Minibinder designs against an Ltp family lipoprotein

The target was an Ltp family lipoprotein from the Terrabacteria group, possibly a single domain of it.

Target sequence: MTVSQQNALRKAESYLDYQAFSRSGLIEQLEFEGFPTADASWAVDQLTVDWNEQAGKKADSYLEFQAFSRSGLIEQLEFEGFSTAEATWGVDNTPVDWNEQAAKKADSYLEFQSFSRSGLVDQLLFEGFTPEQAEYGASAVGL

Starting binder sequence: MVLFDLYAKFKPDIDKNKIRKFLEEEDYEGLIEFLKEEFKDYDDVYFEVKDGKVYGYVMKDKGISIVIIEKKAEI

Co-folded model of the target and the binder:
């Protein structure tokens, strides 16, 4: 194990103390630090990490700051570098009231502009909510 | 090193390393210009900094998306 490999491994462990990462996202973070790709990927692959569990932790983190539809949260985790399987598992292993998420998302849209009920329902459908969830969200905000 | 969360539903290819550099330099004007260029093919875009976050409203066809970038930590 080289000094560069040891340092990459220690840095990867330090990053995981701050937040959850996908495998590829953690490698990219180390590359941004200046570690060569070979050392970054080697270091991340030495970790005993359940990447499904990381996806669940990341989903929890995103839900603390914003509302999401189920499909939207899966897409967000894929953007973070999780595989579709990891993202789907992570979201489905996180207890979420998707009707409440639709209501919170509706509130967010009303902070930025006015909507008719049908316009807000259309926007929630665009976000990936089911028709039932979108109708719930519009009703919850008084439309 | 800057850690951040990014919500950008319609830009899966966005260069997160560029965003990180703008945040490290506290160059929010540069970050907004970068985001405007990334979404230049959209019907309309509007970006602002509010409460330490970058908010963007990007419109394509009938859809509106919210873009949020929040600096989480510097380590």
């Amino acid at each position: 194990m080289t000094v560069s490999q040891q340092n990459a491994l220690r840095k990867a462990e330090s990053y995981l103390d701050y937040q959850a990462f996908s495998r590829s996202g953690l490698i990219e973070q180390l590359e941004f630090e200046g570690f060569p790709t070979a050392d970054a990927s080697w270091a991340v692959d030495q970790l005993t990490v359940d990447w499904n569990e990381q996806a669940g932790k990341k989903a929890d983190s995103y839900l603390e700051f914003q509302a999401f539809s189920r499909s939207g949260l899966i897409e967000q985790l894929e953007f973070e570098g999780f595989s579709t399987a990891e993202a789907t598992w992570g979201v489905d292993n996180t207890p979420v009231d998707w009707n409440e998420q639709a209501a919170k998302k509706a509130d967010s849209y009303l902070e930025f502009q006015s909507f008719s009920r049908s316009g807000l329902v259309d926007q929630l459908l665009f976000e990936g909510f089911t028709p039932e969830q979108a109708e719930y969200g519009a009703s919850a905000v008084g439309l | 090193m800057v850690l951040f969360d990014l919500y950008a539903k319609f830009k899966p290819d966005i260069d997160k390393n560029k965003i990180r550099k703008f945040l490290e330099e506290e160059d929010y004007e540069g970050l907004i210009e970068f985001l405007k260029e990334e979404f230049k093919d959209y019907d309309d875009v509007y970006f602002e900094v509010k409460d330490g976050k970058v908010y963007g409203y990007v419109m394509k066809d009938k859809g509106i998306s919210i873009v949020i970038i929040e600096k989480k930590a510097e380590i």

Every structure and every effect on binding described here was computationally predicted, and none was measured.

The first design changed the binder's L6, which lay against target F79 and made backbone hydrogen bonds to Y62 and Q76, and its F10, which touched target F126. With L6F and F10W, the complex was predicted to form more readily, and this design became the incumbent. F6 kept the F79 contact and the Q76 bond, W10 stayed on F126, and binder K9 gained a salt bridge with target E75. Larger aromatic side chains may have covered the target's phenylalanines better, though the two changes were not separated.

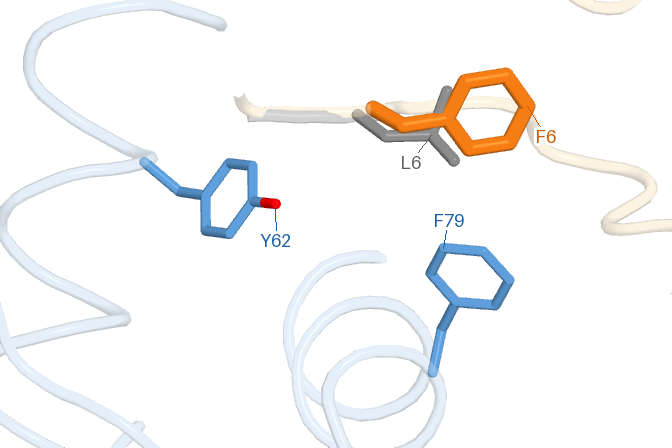
L6F beside target Y62 and F79, with the old side chain in gray, the new one in orange and target residues in blue. These views use one predicted model apiece and draw its polar contacts as dashes; the discussion ignores those that don't recur across predictions.

Next came M59K and G63K, where M59 had no steady target contact and G63 only grazed target Q123. Carrying both, the binder was predicted to be far stronger than the incumbent, and replaced it. K59 hydrogen-bonded to target Q113 and K63 lay against F126, while binder Y55 gained a bond to target E111. The lysines probably put idle positions to work, and their charge may have suited the acidic target.

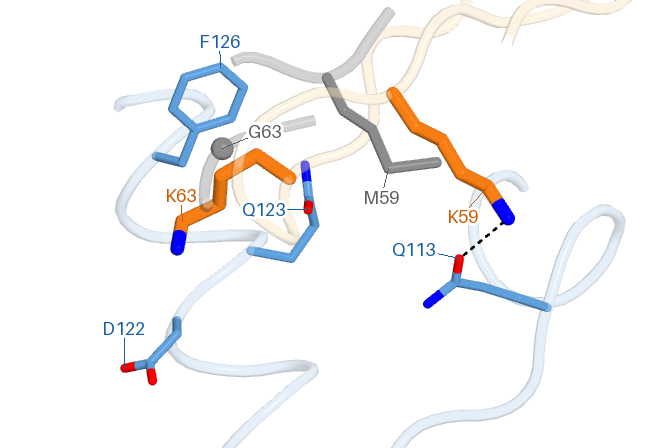
G63K and M59K with target Q113, D122, Q123 and F126.

I64L and I68N replaced an isoleucine resting on target Y109, F112 and Q123 and another touching Q66. All told, this variant was modelled to bind about as well as the incumbent, which stayed. L64 kept the backbone bond to target Q123 and traded F112 for Q113 and F115, while N68 reached F65 and hydrogen-bonded to Q66. The new contacts apparently balanced the old.

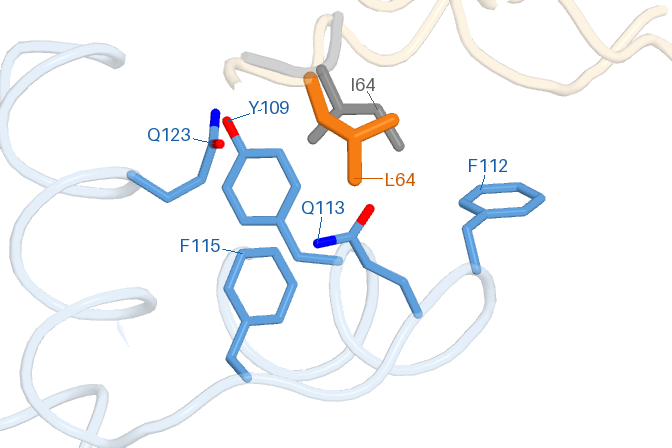
I64L among target Y109, F112, Q113, F115 and Q123.

Another design combined V2Q, F6E, I64V and I68N. V2 had brushed target Q29, F6 had covered F79, I64 had sat on Y109 and F112, and I68 had touched Q66. The short version: much worse predicted binding. E6 lost target F79, V64 lost F112, and binder L3 left target Y15 and Q19. Replacing an aromatic contact with a carboxylate was a plausible cost, but could not be isolated.

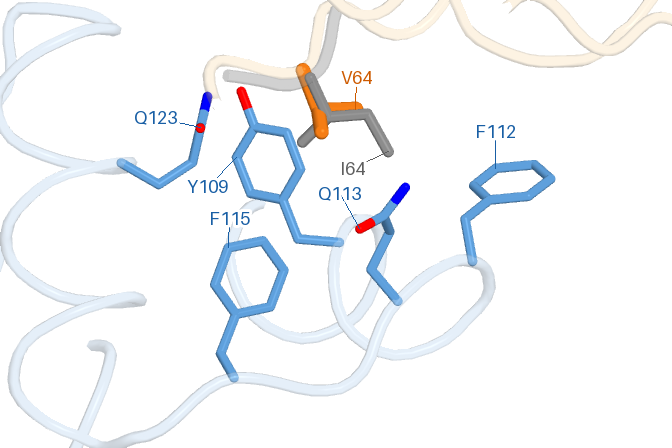
I64V with target Y109, F112, Q113, F115 and Q123.

K11N, K63D, I66V and A73S were tried together. K11 had hydrogen-bonded to target Q76 and leaned on F79, K63 had touched F126, I66 had spanned S108, Y109 and F112, and A73 had grazed Y18. With these engineered in, the target was expected to find the binder a much looser partner. N11 and S73 made no steady contact, V66 lost target S108, and D63 still touched F126. Shorter side chains and added negative charge may both have contributed.

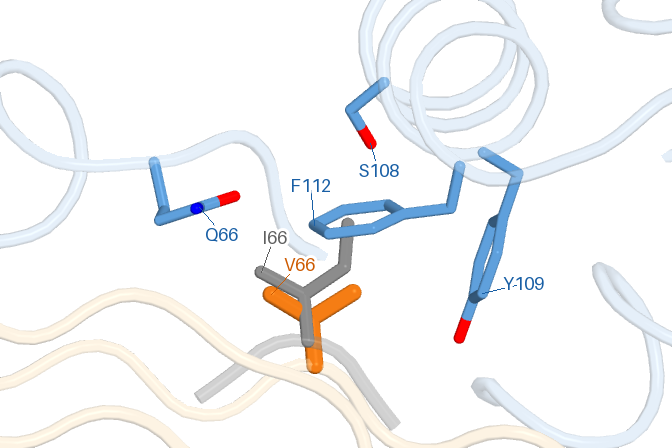
I66V with target Q66, S108, Y109 and F112.

The next changes were K16Q, Y57R, I68M and E70K. K16 had lain on target F79 and bonded to its backbone, Y57 had touched F112, I68 had met Q66, and E70 had skimmed F65. Their predicted effect on affinity was detrimental. All four new residues touched the target, but Q16 lacked the backbone bond and R57 replaced an aromatic ring against F112. Binder K72 also came near target K58, a possible repulsion.

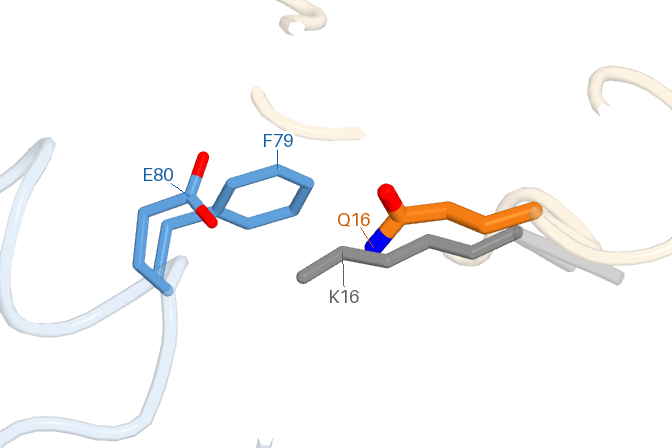
K16Q beside target F79 and E80.

K11I and I75R altered the lysine on target Q76 and F79 and the terminal isoleucine on Y15 and Y18. The complex was predicted to form about as readily as the incumbent's. I11 lost the hydrogen bond but still lay against both partners, whereas R75 had no steady contact. This suggested that packing mattered more than charge at binder position 11, and that the terminal contact was dispensable.

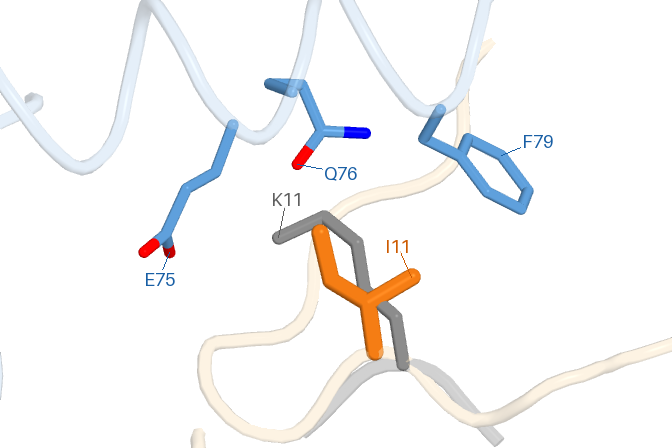
K11I with target E75, Q76 and F79.

K11S changed that lysine again, alongside R20F, where the arginine had bonded to target Q29 and rested on F32. Carrying these, the binder was predicted to be weaker than the incumbent. S11 hardly reached target F79, F20 kept only F32, and binder K59 lost its bond to target Q113. Serine was probably too short to do what lysine and isoleucine had done, though R20F may have contributed.

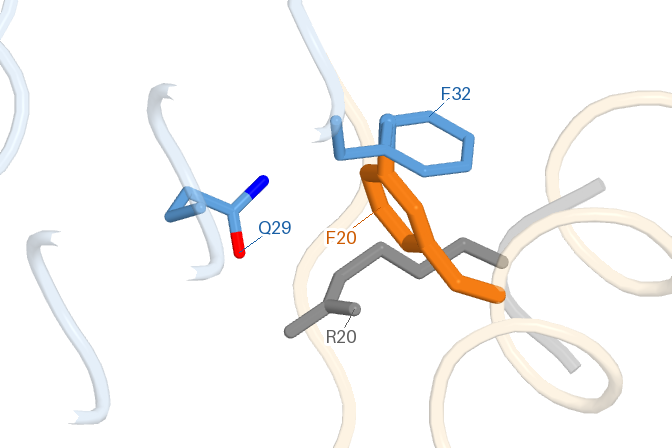
R20F beside target Q29 and F32.

D5K, K11G, I66L and I68A followed. D5 had formed a salt bridge with target K58 and touched Y62, but sat near the like-charged E80. K11 had covered target Q76 and F79, I66 had spanned S108, Y109 and F112, and I68 had touched Q66. All told, the variant bound more weakly in the model. K5 bonded to target S61 and lay along Y62 and F65, L66 kept the same partners, and A68 shifted to F65. G11 touched nothing steadily, again pointing to position 11 as a likely cost.

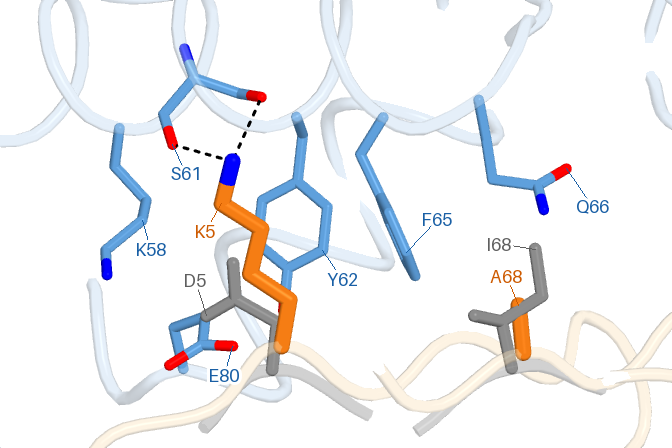
D5K and I68A with target K58, S61, Y62, F65, Q66 and E80.

Y7L, K62Y, I68S and I75L made up the next design. Y7 had rested on target F68 and bonded to K105 and E127, K62 had grazed Q123, I68 had touched Q66, and I75 had met Y15 and Y18. In short, predicted binding was far worse. The variant could not be placed reliably on the target, so no new contacts could be read. Losing the ring and hydroxyl of Y7 was one possible cause.

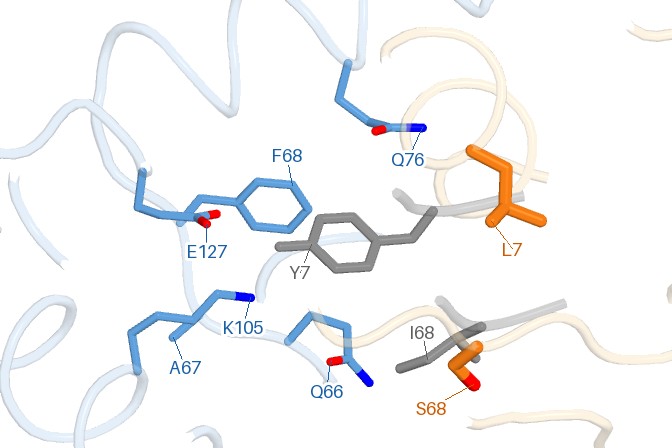
Y7L and I68S laid onto the earlier design's pose, with target Q66, A67, F68, Q76, K105 and E127.

D5N removed the aspartate paired with target K58, while Y55R replaced a tyrosine that bonded to E111 and touched F112. The target was expected to find this binder an essentially unchanged partner. N5 lay on target Y62 and F65, and R55 formed a salt bridge with E111 while keeping F112. Losing the K58 bridge may have been offset by relief of the repulsion from E80, or by the new bridge.

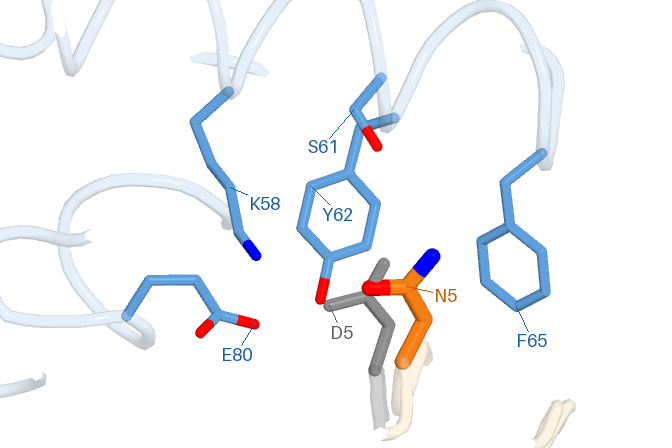
D5N with target K58, S61, Y62, F65 and E80.

L3H, K11Y, R20E and G56A were then combined. L3 had nestled among target Y15, Y18, Q19, F21 and Q29, K11 had covered Q76 and F79, R20 had met Q29 and F32, and G56 had skimmed F112. The computed effect on affinity was severely detrimental. No dependable binding pose emerged, leaving the cause open. A polar histidine in the largely aromatic patch and another acid facing an acidic target were both candidates.

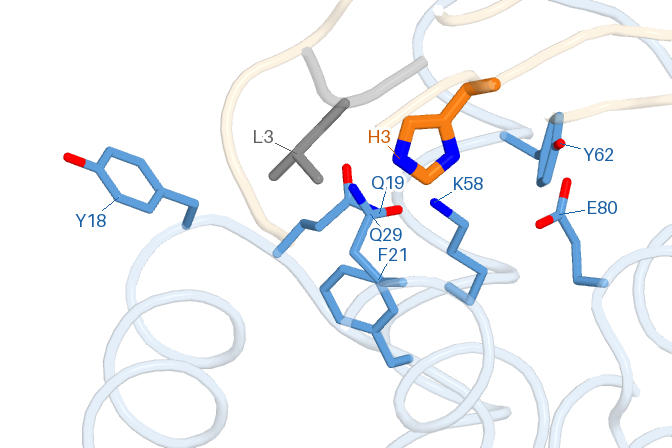
L3H laid onto the earlier design's pose, with target Y18, Q19, F21, Q29, K58, Y62 and E80.

R20N and K21F changed the arginine on target Q29 and F32 and a lysine that just reached F32. The complex was predicted to form as readily as before. N20 kept target F32 without bonding to Q29, and the binder's new F21 found no steady partner. The Q29 bond therefore seemed dispensable, as did binder K16's bond to the backbone of target F79, which also disappeared.

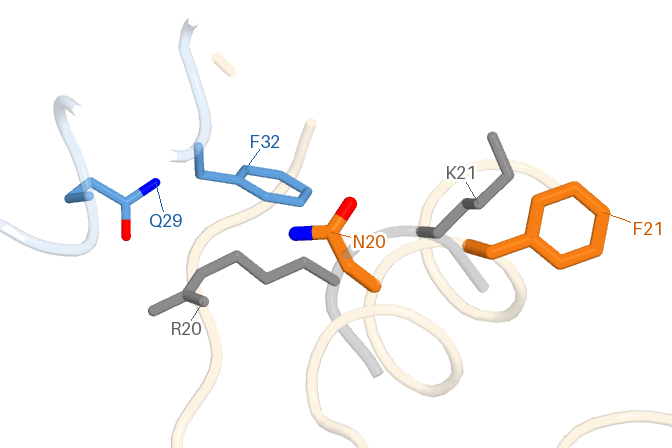
R20N and K21F beside target Q29 and F32.

F6L restored the original leucine against target F79, together with R20K at the Q29 and F32 site. With both, the binder was expected to be weaker than the incumbent. Each new residue kept its predecessor's partners, but binder K11 lost target Q76 and binder K9 stopped resting on target E127. The phenylalanine may have helped seat the neighbouring loop, although an effect of R20K could not be excluded.

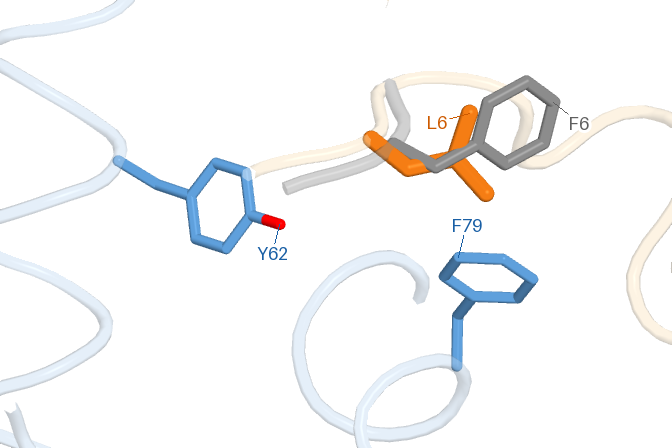
F6L with target Y62 and F79.

W10D and N17S replaced residues touching target F126 and F32, respectively. Overall, the variant was modelled to bind no differently. S17 still reached target F32, while D10 had no steady contact. The tryptophan thus appeared unnecessary in this background, perhaps because binder K9 and K63 also covered target F126.

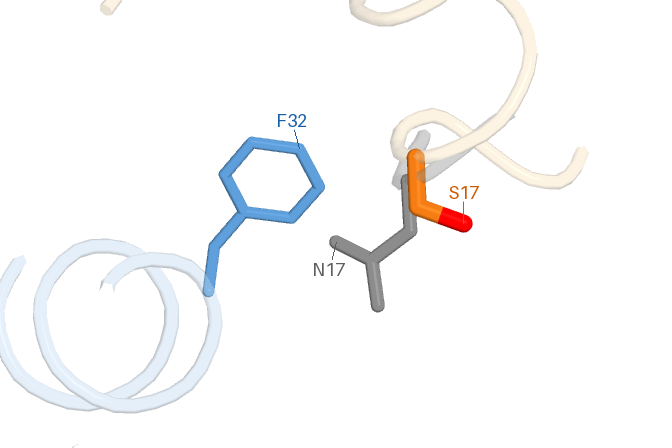
N17S beside target F32.

R20K, E24R, K63R and I64D came next. R20 had met target Q29 and F32, E24 had touched F32, K63 had lain on F126, and I64 had rested on Y109, F112 and Q123. The short version: worse predicted binding. K20 and R63 kept their partners, and R24 added a salt bridge with target E33. D64 bonded to target Q113 and kept the Q123 backbone bond but left the aromatic rings, a hydrophobic loss that the polar gains probably did not repay.

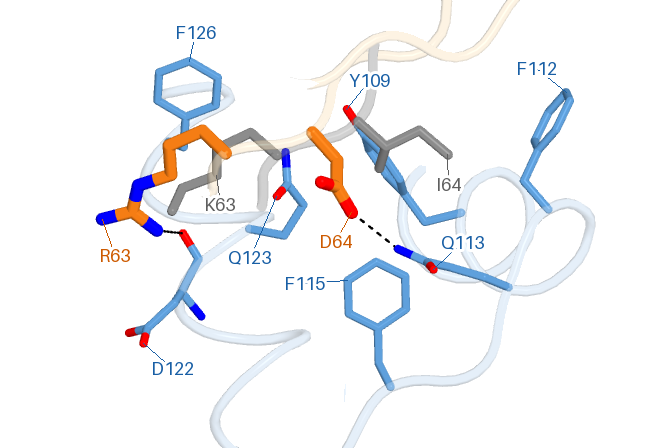
I64D and K63R with target Y109, F112, Q113, F115, D122, Q123 and F126.

D5R, D15S, I68N and K72V were made together. D5 had sat between target K58 and E80, D15 had no steady contact, I68 had touched Q66, and K72 had brushed Q19, S61 and F65. The target was predicted to find this binder a tighter partner, and it became the incumbent. R5 bonded to the side chain and backbone of target S61 and lay along Y62 and F65, N68 touched F65, and S15 and V72 contributed little direct contact. Binder Y46 also reached target F112. Arginine's reach and the removal of two acids may have helped, but lysine had made similar contacts at position 5 in a lower-ranked design, so the credit remained uncertain.

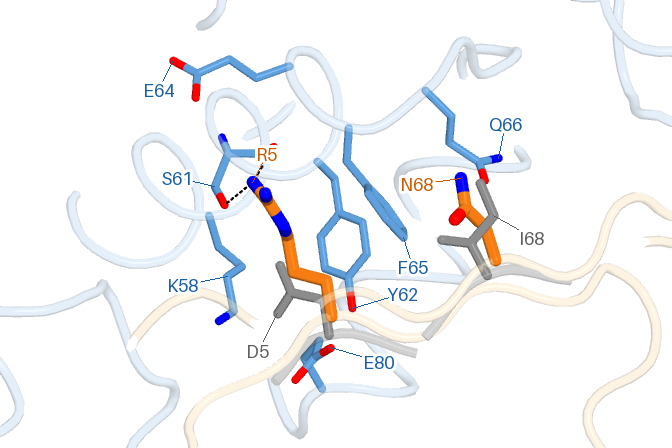
D5R and I68N with target K58, S61, Y62, E64, F65, Q66 and E80.

F6Y and K16L changed two residues flanking target F79, where F6 had also made backbone bonds to Y62 and Q76, and K16 had bonded to the F79 backbone. The expected effect on affinity was detrimental. Both still touched target F79, but the Y62 and F79 bonds were lost, and binder K9 left target E127. The added hydroxyl or the lost lysine charge may have unsettled this region.

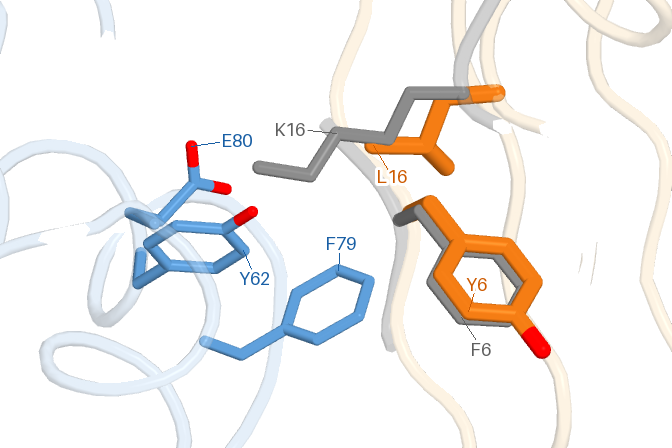
F6Y and K16L with target Y62, F79 and E80.

The best design overall carried D5R, L6F, F10W, D15S, M59K, G63K, I68N and K72V. It had a confidently modelled interface and was predicted to bind far better than the starting binder.

Final binder sequence: MVLFRFYAKWKPDISKNKIRKFLEEEDYEGLIEFLKEEFKDYDDVYFEVKDGKVYGYVKKDKKISIVNIEKVAEI

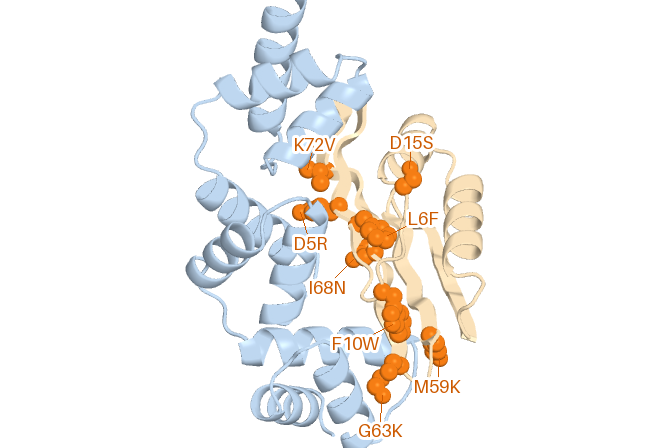
The whole final complex, with the target in pale blue, the binder in pale orange and side chains that differ from the start as orange spheres.

The predictions favored covering the target's exposed aromatic residues and hydrogen-bonding to the polar groups beside them. On the binder's first strand, that meant leucine at 3 against target Y15 and F21, arginine at 5 along S61, Y62 and F65, phenylalanine at 6 on F79, and tyrosine at 7 on F68. Binder position 11 appeared to need a side chain that packed against target Q76 and F79, as lysine and isoleucine did. Farther along, the predictions favored isoleucine or leucine at binder position 64 and isoleucine at 66 against target Y109 and its neighbours. The largest single step came with lysines at binder positions 59 and 63, reaching target Q113 and F126.

The predictions disfavored designs with acids at binder positions 6, 20, 63 or 64, short side chains at 11, or replacements of L3, Y7 or K16. Binder positions 10, 17, 21 and 75 appeared more forgiving. Every design combined several changes, so each of these preferences remained an inference.